Mutational analysis of a minibinder against 5-formyltetrahydrofolate cyclo-ligase

Target sequence, from unclassified Gammaproteobacteria: MTKKEARNNIKRHFSNLSTKQKINLDSKILKNFKKFIDTSKYQKIGSYFSLNNEVSTKGLNEYLDEKGINIFLPKISEVKNNKKLNFLEYSREDSLIENEYSVLEPSKRMNEIEIKDLDLILIPLRAVNKNLFRLGYGGGFYDFSLSGIKPIKCLGLGYEFQIVNDLDIEPHDLKLGGLITPEGYFKNAL

Starting sequence of the 64-residue binder: SEQEITRAAHEEVERLVAEGADPEELAREYKRRAEQLPPDDPEAIFLMETANAFQFEATLRKTR

In silico complex, binder last:
Amino acid sequence: MTKKEARNNIKRHFSNLSTKQKINLDSKILKNFKKFIDTSKYQKIGSYFSLNNEVSTKGLNEYLDEKGINIFLPKISEVKNNKKLNFLEYSREDSLIENEYSVLEPSKRMNEIEIKDLDLILIPLRAVNKNLFRLGYGGGFYDFSLSGIKPIKCLGLGYEFQIVNDLDIEPHDLKLGGLITPEGYFKNAL
Amino acid sequence: SEQEITRAAHEEVERLVAEGADPEELAREYKRRAEQLPPDDPEAIFLMETANAFQFEATLRKTR
Repeated sequence: MTKKEARNNIKRHFSNLSTKQKINLDSKILKNFKKFIDTSKYQKIGSYFSLNNEVSTKGLNEYLDEKGINIFLPKISEVKNNKKLNFLEYSREDSLIENEYSVLEPSKRMNEIEIKDLDLILIPLRAVNKNLFRLGYGGGFYDFSLSGIKPIKCLGLGYEFQIVNDLDIEPHDLKLGGLITPEGYFKNAL
Repeated sequence: SEQEITRAAHEEVERLVAEGADPEELAREYKRRAEQLPPDDPEAIFLMETANAFQFEATLRKTR
């Protein structure tokens, strides 16, 4: 299956989810995160602010904040063709603004963190294969920004239909250290 | 180490699947065994990781 075919198939699956079904799946992922991820090991987590076609991080980010974990959200570079993501400290009281990719970002630059200093990074995805290679949204931002980061720090959030066995993968595609689904937490053998 | 436990879990699943085991059935059995132990027990961690790996295998079979 090509990357384009996979993105189209996954988009179709998302469009077929009712609001109630998506809430249920997101609730199961949050429950599994709480069950399997020992947050006492982490102080600084890169998260994301979810789109409708992503696993929701709303409840997850609230949970991490309540645990006293510093959450950092990605912001794209204003420089054209620069694929670097900058991770900026976030709290629920901060303003968020929409960027050119329709992704909410912190509106002010308080504290930026070097990606290597994040303890764990929550990764949005379109699809993932059996070896936990990630298919993203086509912009290449995570693939470029995380190319030097150990897979053990990279945690994907996904629904079961986002697992695609025959997905075409390129050498530079991001490898995840684990995946949380509504059914469980699969750790990659690294 | 955690990596050793994860590798052992993958090897267990690979072996038993090759022998014809039903991954959904074994996911439930390994989860049940893990839940009878303290959650910080290395054996419980191994059993739970193995259960999750069986569940992932079951999902892969449905998407083939």

The site centred on a target strand containing Tyr185, Phe186 and Lys187, bordered by nonpolar Phe36, Leu132 and Ile163 and charged Lys130, Glu160 and Glu183. The binder met it mainly through helix 3, supported by helix 1. All structures and effects were computed, not determined by experiment.

1. The first mutant combined Asn52Ser and Ala53Tyr in helix 3, where Asn52 had hydrogen-bonded to the backbone of target Tyr185 and Ala53 had rested on Phe186. With these mutations, predicted association deteriorated sharply from the starting design. No reliable complex emerged. Tyrosine may have been too bulky beside Phe186, although neither change was tested alone.

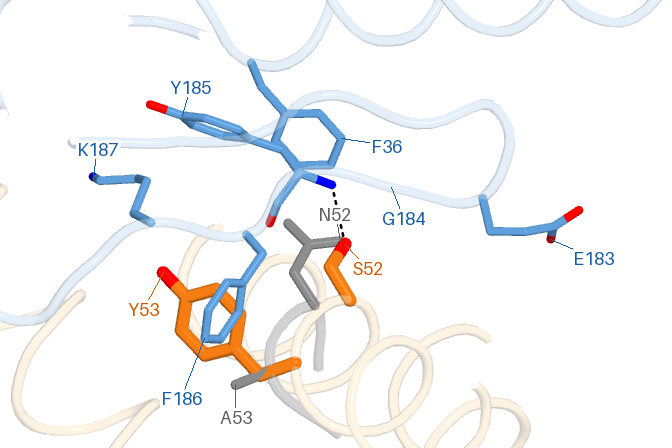
Asn52Ser and Ala53Tyr near target Tyr185 and Phe186, with old side chains gray, new ones orange and target residues blue. Each close-up shows one of several predicted models, with close polar atoms joined by dashes; some don't hold up in repeat predictions, and the text doesn't count them.

2. Lys31Tyr replaced a helix 2 lysine near the like-charged target Lys35, and Arg64Leu a terminal residue that grazed Asn165. Predicted affinity fell far below that of the current lead, still the starting design. The binder could not be placed with confidence, a result the sparse original contacts did not explain.

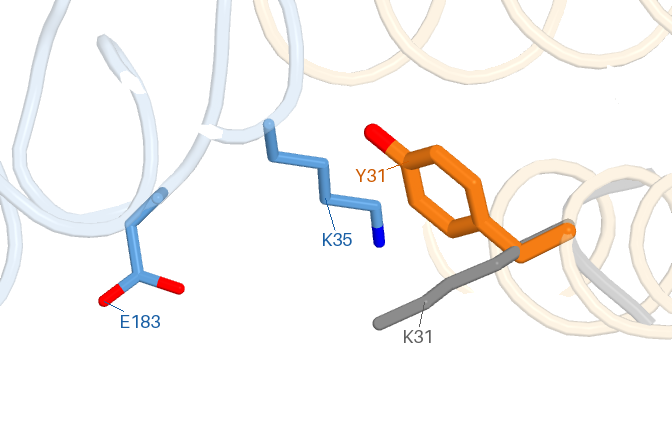
Lys31Tyr overlaid on the earlier pose, near target Lys35 and Glu183.

3. Glu49Lys and Leu60Asn altered helix 3, where Glu49 had formed a salt bridge with target Lys187 and Leu60 had lain against Lys130, Ile163 and Asn165. Modelled binding came out much weaker than for the current lead. No dependable arrangement was found; charge repulsion, lost nonpolar contact or both could have been responsible.

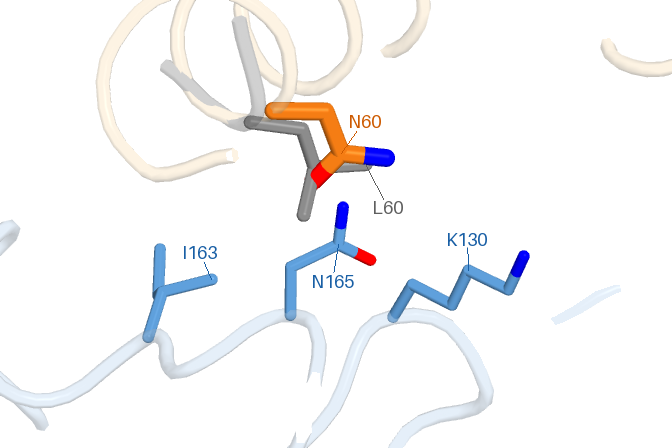
Leu60Asn overlaid on the earlier pose, near target Lys130, Ile163 and Asn165.

4. Ala53Leu enlarged the residue facing target Phe186, while Thr59Asn replaced a hydrogen-bond partner of Glu160. The binder was predicted to end up binding far worse. Leu53 only brushed target Phe186 and Lys187, Asn59 bonded to Glu183 instead, and binder His10 lost contact with Phe186 as Asn52 gained it. These shifts suggested that the pair had altered how the binder sat on the strand.

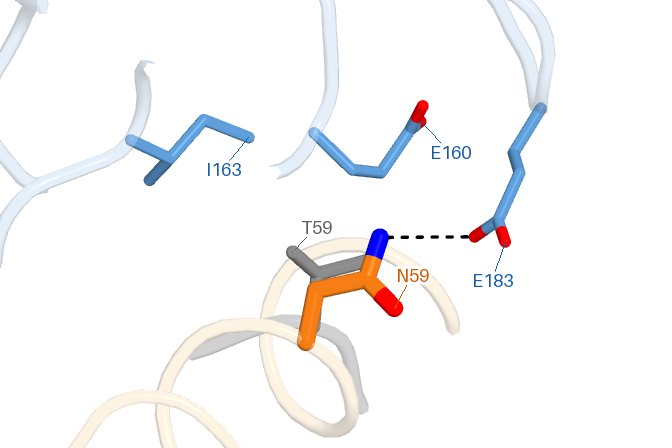
Thr59Asn beside target Glu160, Ile163 and Glu183.

5. His10Phe was paired with Phe56Ile. In helix 1, His10 had touched target Phe186, Asn188 and Ala189 and bonded to the Lys187 backbone; in helix 3, Phe56 had nestled among target Lys130, Leu132, Ile163 and Phe186. Computed affinity decreased greatly relative to the current lead. No credible complex formed, perhaps because phenylalanine lacked histidine's hydrogen-bonding ring nitrogens, or because isoleucine filled the hydrophobic patch poorly.

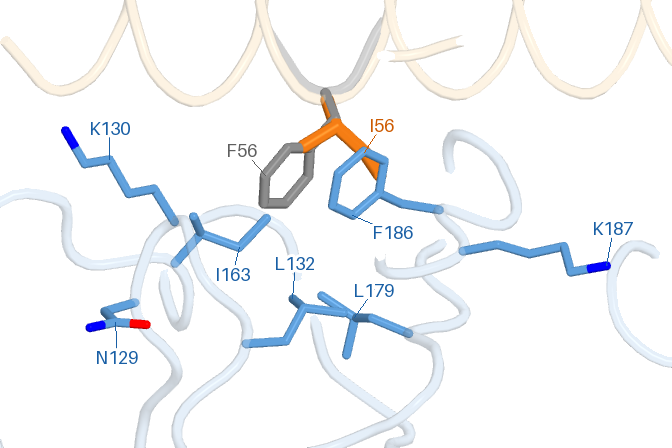
Phe56Ile overlaid on the earlier pose, among target Lys130, Leu132, Ile163 and Phe186.

6. Gln55Asn shortened a helix 3 side chain that had leaned on target Glu183. With this mutation, predicted association seemed to hold, and the current lead was retained. Asn55 scarcely reached Glu183, implying that the glutamine contact had contributed little.

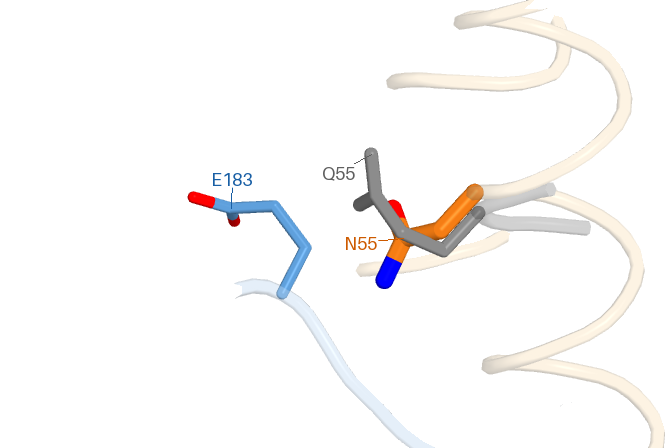
Gln55Asn beside target Glu183.

7. Glu49Lys, now alone, reversed the charge of the residue paired with target Lys187. Predicted affinity dropped steeply against the current lead. The mutant had no well-defined bound position, probably because an attraction had become a repulsion between lysines. This mutation could therefore have sufficed to impair mutant 3.

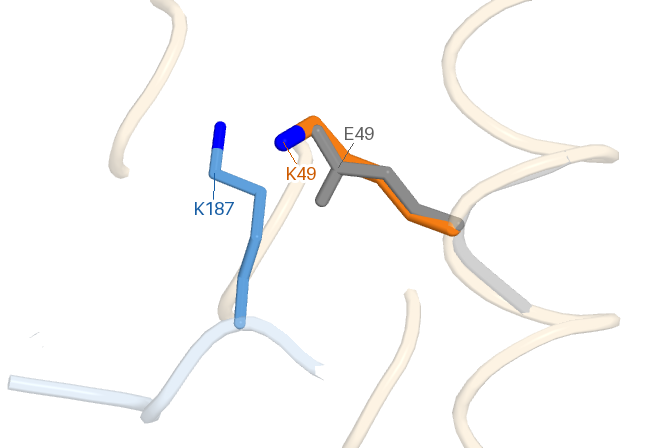
Glu49Lys overlaid on the earlier pose, beside target Lys187.

8. His10Val, Phe56Ile and Arg64Leu removed both rings that had touched target Phe186, along with the arginine near Asn165. Binding was computed to be far weaker than for the current lead. The placement was again uncertain. Smaller branched side chains plausibly covered less of the site, but their individual effects could not be separated.

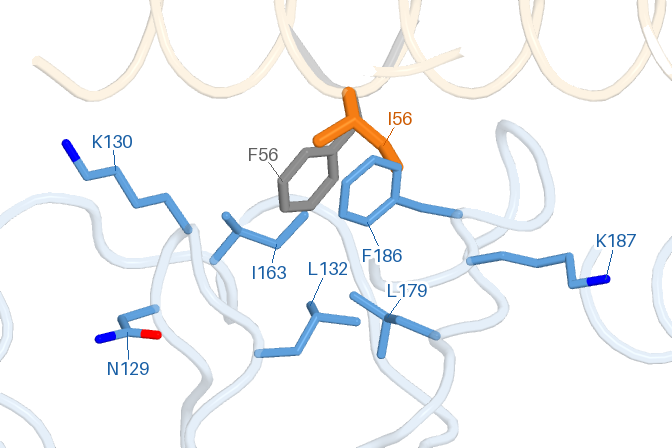
Phe56Ile superimposed on the earlier pose, near target Leu132, Leu179 and Phe186.

9. His10Gln, Asn52Trp and Ala53Ile changed the residues bonded to the backbones of target Lys187 and Tyr185, and the alanine against Phe186. This mutant was expected to bind much worse. It yielded no trustworthy complex, possibly because two enlarged neighbours crowded the strand or because the backbone bonds were disturbed.

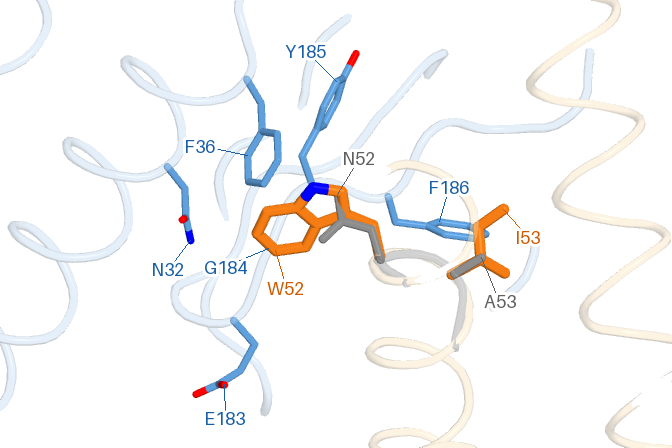
Asn52Trp and Ala53Ile overlaid on the earlier pose, near target Phe36, Tyr185 and Phe186.

10. Gln55Lys and Thr63Ser modified helix 3, where Gln55 had contacted target Glu183 and Thr63 had only skimmed Ile163 and Asn165. Predicted affinity increased, and this mutant became the current lead. Lys55 kept the Glu183 contact and hydrogen-bonded to its backbone, while Ser63 bonded to the backbone of target Asn165. Either bond might have helped; despite their opposite charges, Lys55 and Glu183 showed no salt bridge.

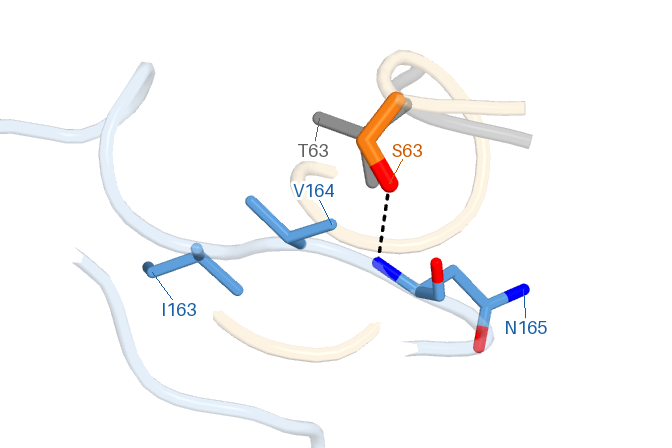
Thr63Ser beside target Ile163, Val164 and Asn165.

11. On this new background, Glu49Leu made the salt-bridge partner of target Lys187 nonpolar. Modelled association deteriorated markedly. Leu49 hardly met Lys187, which paired with binder Glu2 instead. Together with mutant 7, this suggested that position 49 needed a negative charge, and that an acid elsewhere did not compensate.

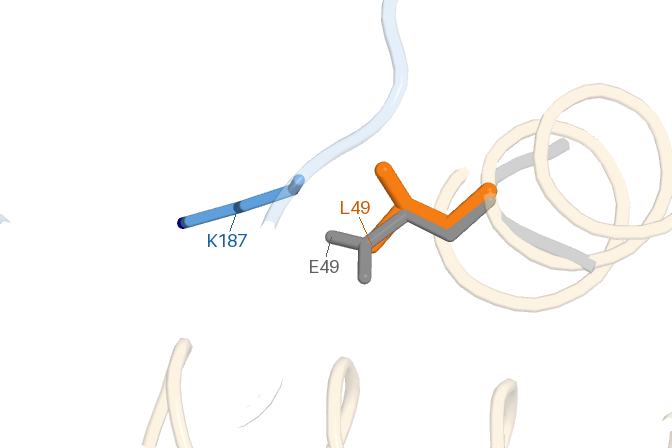
Glu49Leu beside target Lys187.

12. Lys55Arg, Thr59Ala and Leu60Glu were introduced together. In the current lead, Lys55 had bonded to target Glu183, Thr59 had touched Glu160 and Ile163, and Leu60 had touched Lys130 and Ile163. Computed affinity was greatly reduced. No convincing bound structure was obtained. A carboxylate against nonpolar Ile163 was one possible cause, although it was not isolated.

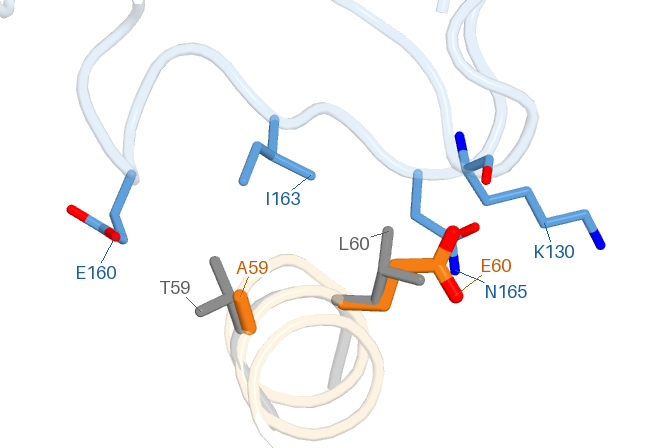
Leu60Glu and Thr59Ala overlaid on the earlier pose, near target Lys130, Glu160 and Ile163.

13. Lys31Trp replaced the lysine near target Lys35, and Asn52Thr the asparagine bonded to the Tyr185 backbone. Predicted binding came out far weaker than for the current lead. The binding geometry was unresolved. Threonine may have been unable to reach the backbone, or, as was possible in mutant 2, an aromatic residue may have suited position 31 poorly.

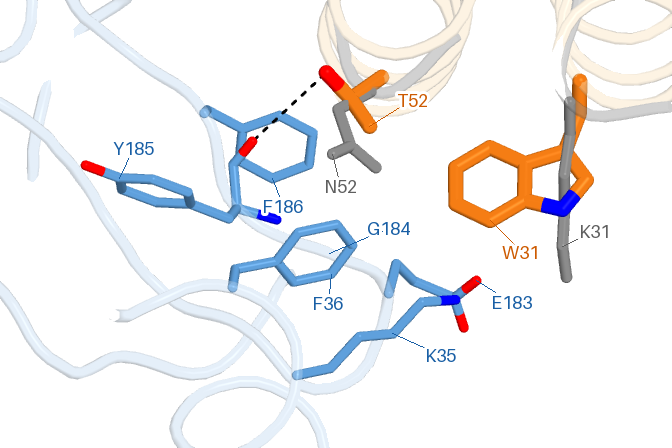
Asn52Thr and Lys31Trp near target Lys35, Phe36 and Tyr185.

14. Asn52His alone exchanged the amide that had rested on target Tyr185, and bonded to its backbone, for an imidazole. The binder was predicted to end up binding better, and the mutation was carried forward. His52 preserved both interactions and added contact with target Phe36 and Gly184. Elsewhere, binder Thr59 regained its hydrogen bond to Glu160, while Lys55 lost its bond to Glu183. The ring probably helped by covering more surface while still satisfying the backbone.

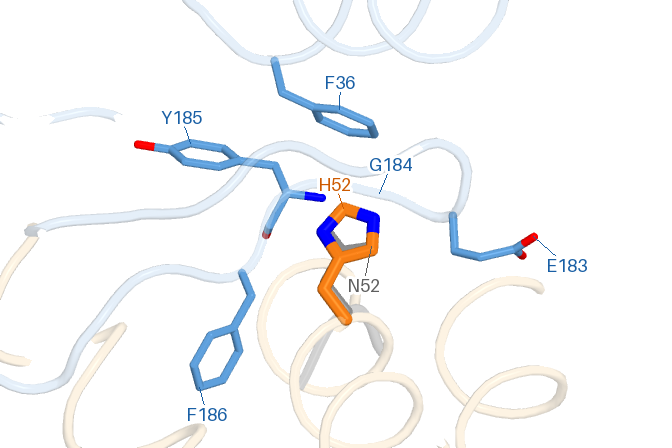
Asn52His beside target Phe36, Gly184 and Tyr185.

15. Ala27Ser, Glu49Asp and Thr59Ala were combined. Ala27, in helix 2, had made no persistent target contact; Glu49 had paired with target Lys187; and Thr59 had bonded to Glu160 and touched Ile163. Computed affinity increased, and all three mutations entered the current lead. Asp49 kept the salt bridge, and Ala59 still lay against Glu160 and Ile163 without the hydrogen bond. Binder Phe56 now reached target Leu179, and Ser63 reached Val164. The shorter side chains may have let helix 3 settle closer, but no single mutation could be credited.

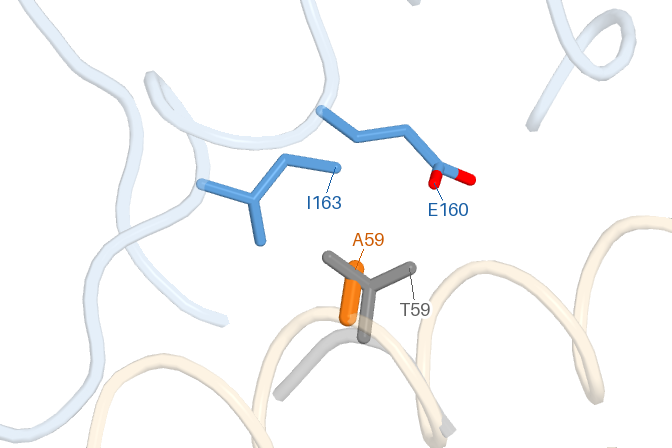
Thr59Ala beside target Glu160 and Ile163.

16. His10Leu and His52Asn replaced the histidines bonded to the backbones of target Lys187 and Tyr185, respectively. With these mutations, predicted association deteriorated severely. Leu10 still touched target Phe186 and Ala189 but lost Asn188 and the backbone bond. Asn52 kept its bond but lost Phe36, and binder Ala59 parted from Glu160. The reversion probably surrendered the gain of mutant 14, and the missing bond at position 10 may have added to the cost.

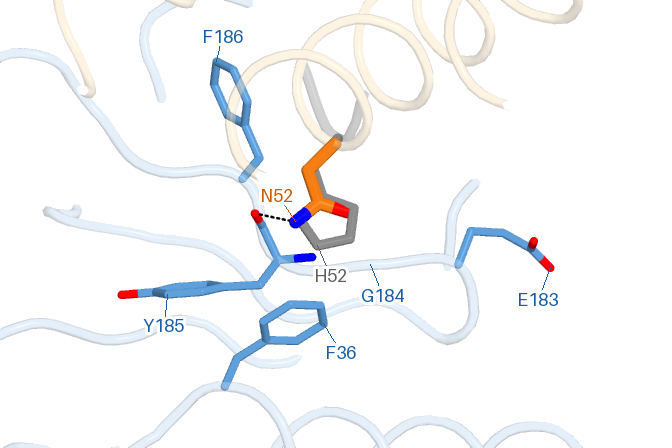
His52Asn beside target Phe36, Gly184 and Tyr185.

The best design was mutant 15, which carried Ala27Ser, Glu49Asp, Asn52His, Gln55Lys, Thr59Ala and Thr63Ser. Its interface was modelled with confidence, and its predicted binding far exceeded that of the starting design.

Final sequence: SEQEITRAAHEEVERLVAEGADPEELSREYKRRAEQLPPDDPEAIFLMDTAHAFKFEAALRKSR

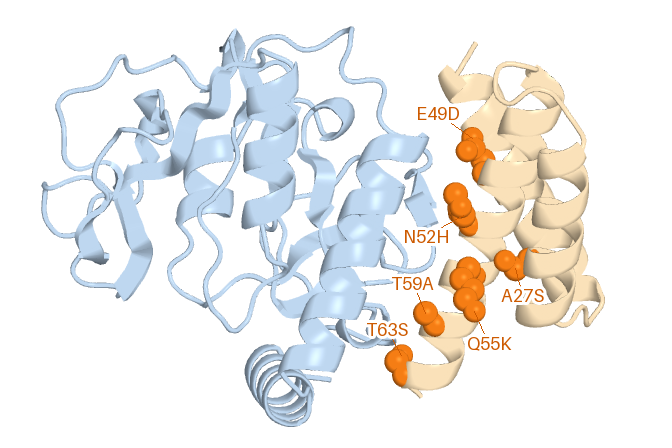
The final complex, with the target pale blue, the binder pale orange and side chains differing from the start as orange spheres.

Overall, the predictions favoured a binder that engaged both the backbone and the side chains of the target strand from Tyr185 to Lys187. The clearest preferences, each supported by single mutations, were an acid at binder position 49, facing target Lys187, and histidine at 52, bonding to the Tyr185 backbone while covering Phe36. The best design also retained His10 on the Lys187 backbone, small Ala53 against Phe186, aromatic Phe56 in the hydrophobic patch and nonpolar Leu60 beside Ile163, although these were varied only in combination. Lys55 and small residues at 59 and 63 accompanied further predicted gains.

The predictions disfavoured lysine or leucine at position 49. Less conclusively, they also argued against bulk at 53, aromatic residues at 31, polar residues at 60 and replacement of His10 or Phe56.